Biochemist: The target is a SnoaL-like domain-containing protein from Actinomycetes: MPETEQDKLAVVEKLIEAFNKPDFAALEDILAEDIVFSHKNKGMEGSGREQLISNIKMMNDAFPGRTITATKRGAVVGDVVFREAEWGGTAAVDVPGFAKAGEKAHLDTMTIFVIRGGRIHEWSDFG

The starting design is an 89-residue minibinder: MKFKLDKKSDERIRFALEIIEKAIEKILASFGSDSGNSKEQYIKDIETLISIYEQIVESLSDKEFRKKYSKKLDELIKKLEEKIKKFKE

Backbone model:
């Protein structure tokens, strides 16, 4: 069954909700097992659902209550979702090069997702 | 002659092009100074984004937007070529 544009947007919104909560069981259902992920302009990349969830858990420990905001602007082209939003959080510990304990941190994010079969197969952040 | 465009669709397509452009500029700004990625990986990443950009530009029905974004694509390609040339020297 081909996914509609709205179906692909709904997958992304479910991901953001699960990321923010956080709901790791929901993340496991939404993320493809072989997902490729990156923050391209920061030289970070990796693959695999287990690794990505582990990275998100570490981020949550460092920034409890961090969130990605609702979509500021978005578009779907084929299987690809383009999304502009913001990431924010308050550091619980010193994160060298990024934030000191107690400090609020903020990123203007540009994100490219690839959606197939109701799951996220690629998650590329820029910002 | 004026095209009858789905303005909402064209605005979303133009935003996708803007995101790709910003992504390419972010990678170009990091080129050669980031110990986390090789030069070859950065080039491959930009070439992939340019390919996507080109496909999206070709899908635009408004001739003036297509012309505008084709020109921007040419500028992005030139920037990439200059970075590659600089690294070969």
């Amino acid at each position: 069954m081909p996914e509609t544009e709205q179906d692909k947007l709904a997958v992304v919104e479910k991901l953001i909700e699960a990321f923010n909560k956080p709901d790791f069981a929901a993340l496991e259902d939404i993320l493809a097992e072989d997902i490729v992920f990156s923050h391209k302009n920061k030289g970070m990349e990796g693959s695999g659902r287990e690794q990505l969830i582990s990275n998100i858990k570490m981020m949550n420990d460092a920034f409890p209550g961090r969130t990605i905001t609702a979509t500021k602007r978005g578009a779907v082209v084929g299987d690809v979702v383009f999304r502009e939003a913001e990431w924010g959080g308050t550091a619980a510990v010193d994160v060298p090069g990024f934030a000191k304990a107690g400090e609020k941190a903020h990123l203007d994010t540009m994100t490219i997702f690839v959606i197939r079969g109701g799951r996220i197969h690629e998650w590329s952040d820029f910002g | 002659m004026k095209f009858k465009l789905d303005k909402k669709s064209d605005e979303r397509i133009r935003f996708a092009l803007e995101i790709i452009e910003k992504a390419i500029e972010k990678i170009l700004a990091s080129f050669g100074s980031d110990s986390g990625n090789s030069k070859e990986q950065y080039i491959k990443d930009i070439e992939t984004l340019i390919s996507i950009y080109e496909q999206i530009v070709e899908s635009l029905s408004d001739k003036e937007f297509r012309k505008k974004y084709s020109k921007k694509l040419d500028e992005l390609i030139k920037k990439l070529e200059e970075k590659i040339k600089k690294f070969k020297e």

Where do they meet?

Structural biologist: Binder helices 1 and 2 cover the target's strands around Val77, Phe82, Met110 and Phe126, bordered by its charged Glu5, Lys40 and Arg73. Every structure and change in binding here comes from computation, not measurement.

Biochemist: What happens with Ala16 to Asn plus Ile20 to Leu in the binder's helix 1?

Structural biologist: Predicted affinity falls, so the starting design stays. Both original residues rest on target Phe82, and the variant cannot be placed reliably. Polar Asn may suit that ring poorly, but either mutation could be responsible.

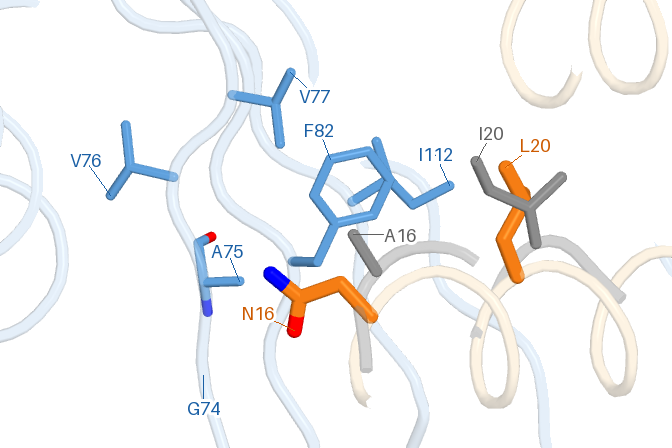
Ala16 to Asn and Ile20 to Leu overlaid on the earlier pose near target Phe82, with old side chains gray, new ones orange and target residues blue. In every panel, a dashed line is a polar contact in that particular model; the description keeps to bonds found in a majority of the models.

Biochemist: And Phe15 to Ile, in the same helix?

Structural biologist: Predicted affinity rises, making this the best design so far. Ile keeps the contacts with target Arg73 and Gly74 and adds Ala75, while binder Ile19 reaches target Glu84. The smaller side chain may let the helix settle closer.

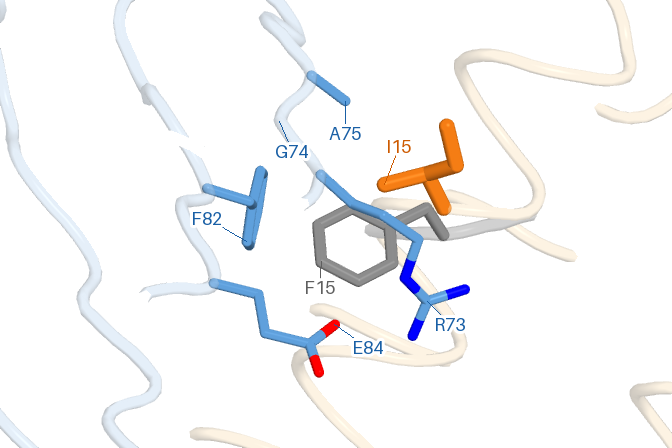
Phe15 to Ile beside target Arg73, Gly74 and Ala75.

Biochemist: What about Ala23 to Val, further along?

Structural biologist: The modelled interaction gets much weaker, and Ala stays. It sits against target Phe126, whereas Val yields no dependable pose. There is probably little room for branching here.

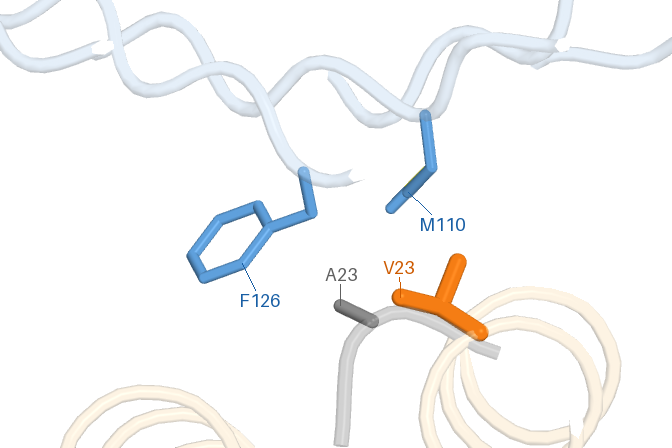
Ala23 to Val near target Met110 and Phe126.

Biochemist: Phe3 to Leu, in the opening loop?

Structural biologist: That is predicted to be advantageous and is carried forward. Phe touches target Val77 and Val80; Leu keeps only Val80, and binder Ile13 picks up Val77. Removing the ring may let these greasy side chains fit together better.

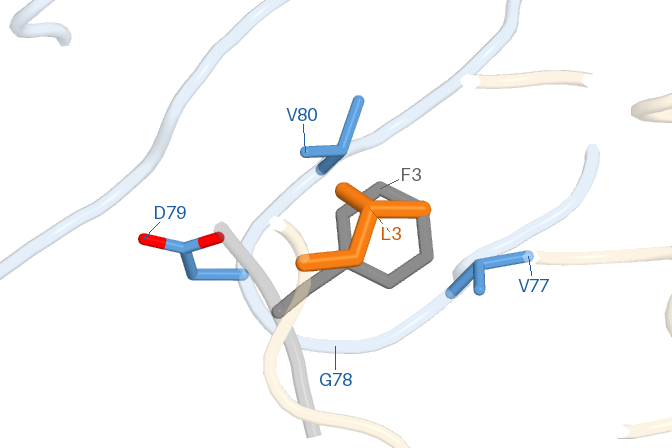
Phe3 to Leu near target Val77 and Val80.

Biochemist: How about Ile15 to Asn, Glu18 to Trp and Asp45 to Gln?

Structural biologist: Predicted affinity is far lower than for the best design so far. The binder shifts, position 15 loses its packing, and two salt bridges disappear: helix 1's Glu18 to target Arg73, and helix 2's Asp45 to target Lys40. Neutral replacements cannot pair charges, though the blame cannot be divided.

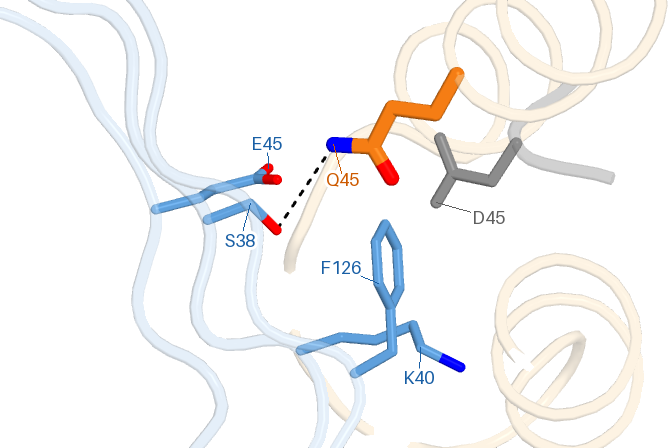
Asp45 to Gln near target Lys40 and Phe126.

Biochemist: Leu5 to Ile in helix 1, with Tyr42 to His in helix 2?

Structural biologist: The predicted effect is negative, so neither is kept. Ile5 meets target Val77 more fully than Leu, but His42 loses Tyr's contact with target Asn41, and binder Ile15 leaves target Arg73 and Gly74. Those losses may outweigh the gain.

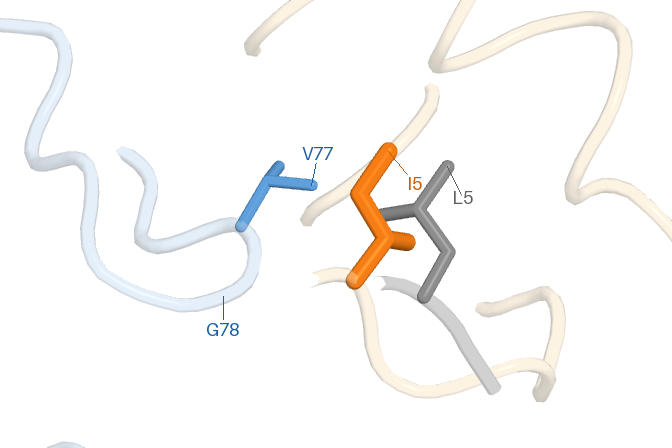
Leu5 to Ile beside target Val77 and Gly78.

Biochemist: And Asn37 to Ile, in the loop between those helices, with Tyr42 to Gln?

Structural biologist: Predicted affinity is lower, and both are dropped. Position 37 moves from target Gly43 to Asn41, which Gln42 only grazes. Tyr's broad ring may cover that loop better, but neither design changes it alone.

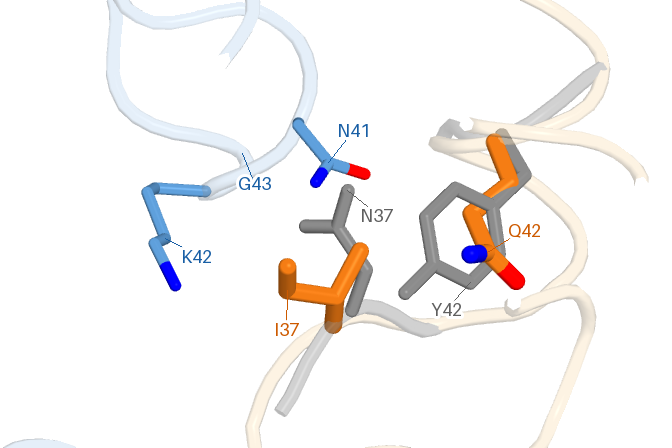
Asn37 to Ile and Tyr42 to Gln near target Asn41 and Gly43, with the old binder overlaid on the new pose.

Biochemist: What do Leu3 to Lys, Ile50 to Leu and Glu64 to Lys do?

Structural biologist: They are predicted to be damaging and are set aside. Positions 50 and 64, in helices 2 and 3, have no lasting target contact before or after. Lys3 gives up target Val80 and binder Ile13 loses target Val77, suggesting that charge suits this greasy patch poorly.

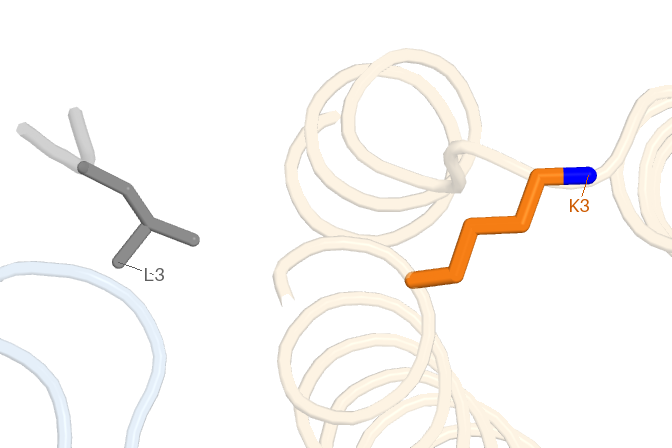
Leu3 to Lys, with no target residue near enough to draw.

Biochemist: Ile27 to Tyr, late in helix 1?

Structural biologist: Predicted affinity falls, so Ile remains. Tyr retains target Asn41 and Phe126 and adds Lys40, but binder Ile13 loses target Val77. The bulkier ring may unseat the helix's other end.

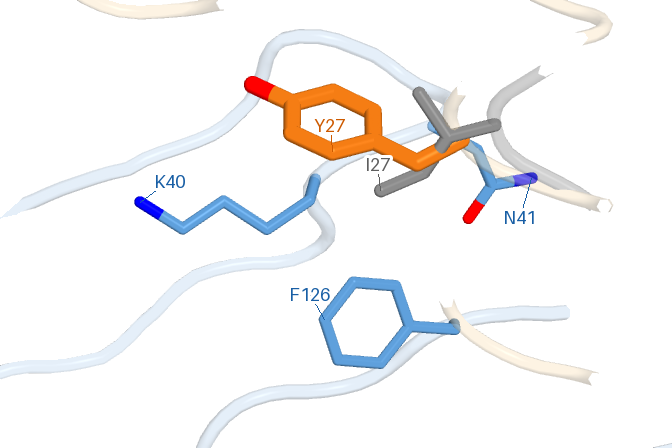
Ile27 to Tyr beside target Lys40, Asn41 and Phe126.

Biochemist: And Glu18 to Ser?

Structural biologist: The modelled interaction gets weaker, and Glu stays. Its salt bridge with target Arg73 becomes a neutral hydrogen bond, which suggests that the negative charge itself matters.

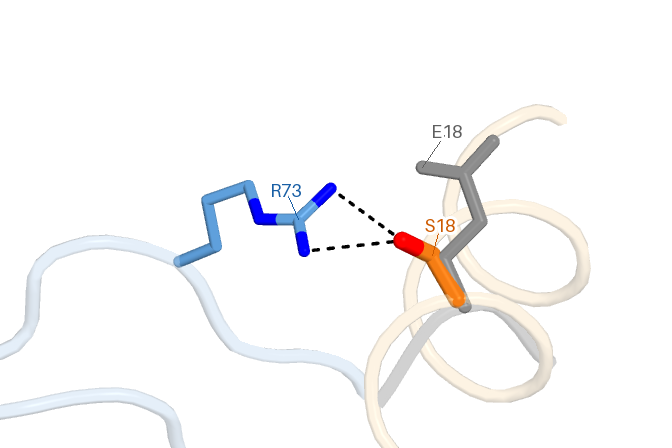
Glu18 to Ser beside target Arg73.

Biochemist: What about Leu3 to Lys, Ile19 to Gln and Asn37 to Lys?

Structural biologist: Predicted affinity is lower than for the best design so far. The binder sits differently, with Lys3 off target Val80 and Lys37 pairing with target Glu5. Polar Gln19 abandons Ile's contacts with target Phe82, Arg83, Glu84 and Met110, possibly removing a hydrophobic anchor.

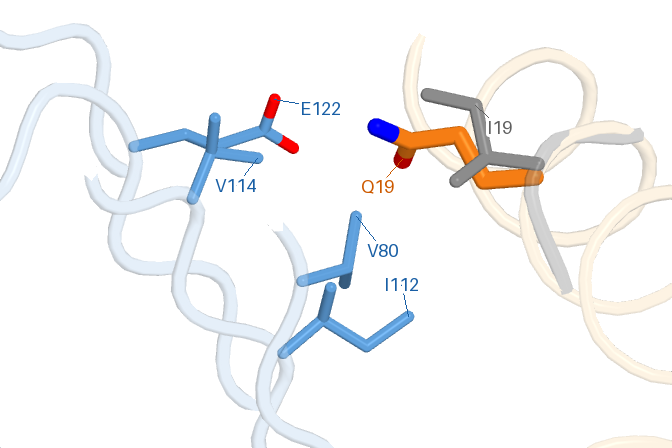
Ile19 to Gln near target Val80, Ile112 and Glu122, with the old binder overlaid on the new pose.

Biochemist: Leu5 to Lys, Glu18 to Leu and Leu49 to Asn?

Structural biologist: The predicted effect is strongly negative, so none is kept, and no trustworthy pose emerges. Leu5 only brushes target Val77, so the likelier costs are losing the bridge to target Arg73 and making helix 2's contact with target Phe126 polar.

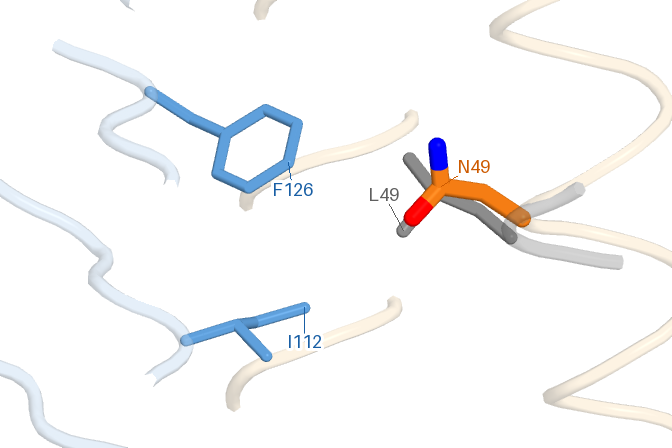
Leu49 to Asn overlaid on the earlier pose near target Ile112 and Phe126.

Biochemist: How does Ala23 to Tyr fare with Ile56 to Met, in helix 2?

Structural biologist: Predicted affinity falls, and the pair is discarded. Met keeps Ile's contacts with target Val77 and Phe82. Tyr leaves target Phe126 for Glu84, Asp108, Met110 and a backbone hydrogen bond with Thr109, while binder Glu18 loses its salt bridge. Accommodating the ring may displace helix 1.

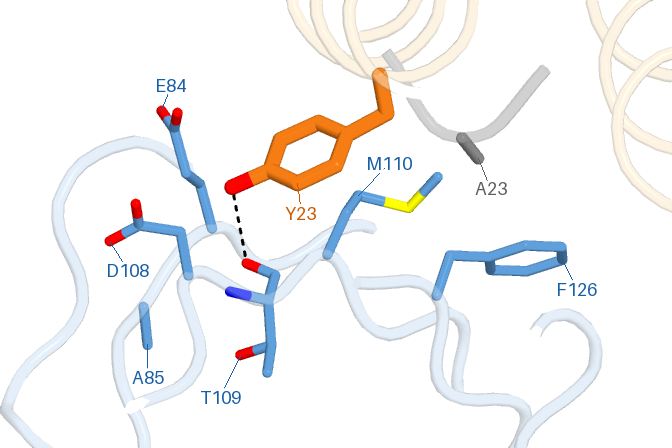
Ala23 to Tyr among target Glu84, Asp108, Thr109 and Met110.

Biochemist: And Ile56 to Trp alone?

Structural biologist: That is predicted to be severely damaging, so Ile stays. Both touch target Val77 and Phe82, so the contacts don't explain it; crowding is one possibility.

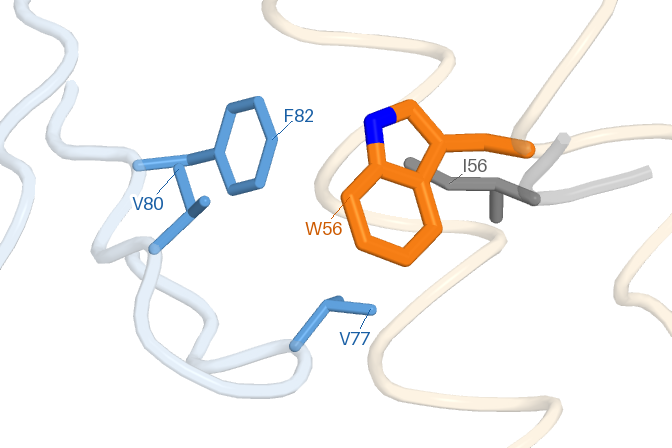
Ile56 to Trp beside target Val77 and Phe82.

Biochemist: Ile19 to Met with Lys22 to Asp, in helix 1?

Structural biologist: The modelled interaction gets stronger, giving a new best design so far. Flexible Met keeps Ile's partners and adds target Arg73 and Gly74. Lys22 pairs with target Glu84 but lies near positive Arg73; Asp reverses this, bridging to Arg73 while nearing negative Glu84. Either mutation could supply the gain.

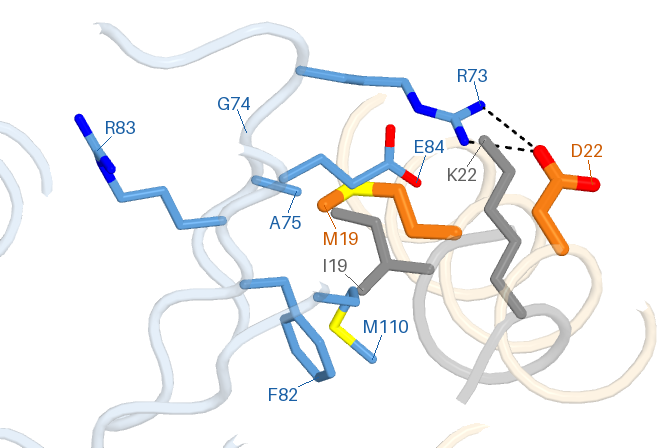
Ile19 to Met and Lys22 to Asp near target Arg73, Phe82, Glu84 and Met110.

Biochemist: What about Ile20 to Arg, with Gln41 to Leu in helix 2?

Structural biologist: Predicted affinity falls sharply, and both are dropped. The binder shifts, and Arg20 trades packing on target Phe82 for a salt bridge with Glu84. Leu41 cannot make Gln's hydrogen bond to the target's Lys40 backbone. The new bridge apparently cannot compensate.

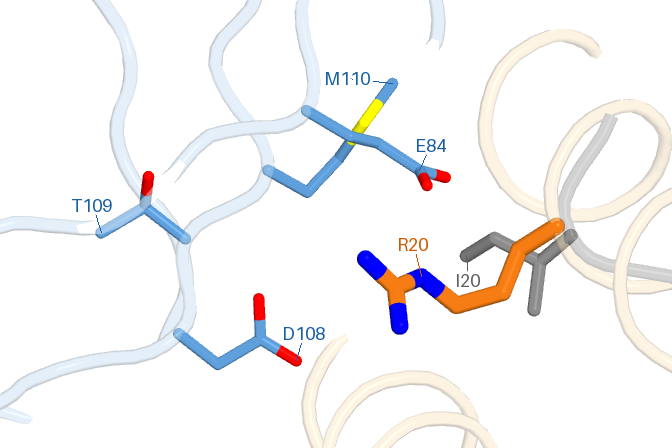
Ile20 to Arg near target Glu84 and Met110, with the old binder overlaid on the new pose.

Biochemist: And Leu5 to Glu, Arg12 to Gln and Ile56 to Val?

Structural biologist: Predicted affinity is higher, and all three are kept. In helix 1, Gln12 replaces Arg's salt bridge to target Glu5 with a hydrogen bond to the target's Val76 backbone. Binder Glu5 leaves target Val77, and Val56 only skims target Phe82. The backbone bond may help, but with contacts also lost, the cause is uncertain.

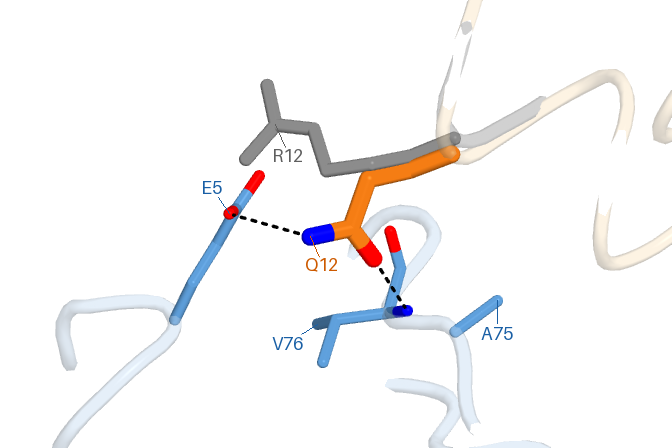
Arg12 to Gln near target Glu5 and Val76.

Biochemist: Which design is best overall?

Structural biologist: That one, with a confidently modelled interface and far higher predicted affinity than the start: MKLKEDKKSDEQIRIALEMIEDAIEKILASFGSDSGNSKEQYIKDIETLISIYEQVVESLSDKEFRKKYSKKLDELIKKLEEKIKKFKE

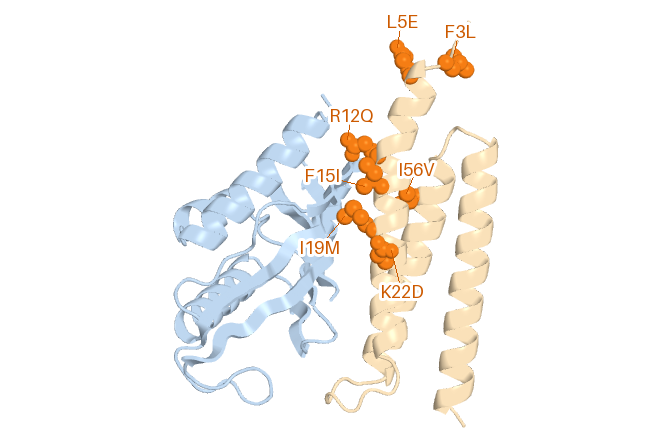
The final complex, with the target pale blue, the binder pale orange and side chains that differ from the start as orange spheres.

Biochemist: So what does this target want?

Structural biologist: The predictions favor a hydrophobic face on helix 1: Ile13 on target Val77, Ile15 on Ala75, small Ala16 and Ile20 on Phe82, Met19 spanning Arg73 to Met110, and small Ala23 on Met110. Helix 2 adds Leu49 on target Phe126 and Ile52 on Phe82. Around this, they favor acidic side chains at 18 and 22 near target Arg73, and Gln at 12 and 41 for backbone hydrogen bonds, though several of these preferences rest on combined mutations.

They disfavor enlarging Ala23, aromatic rings at 3, 15, 27 and 56, and probably polar or charged replacements in the hydrophobic face.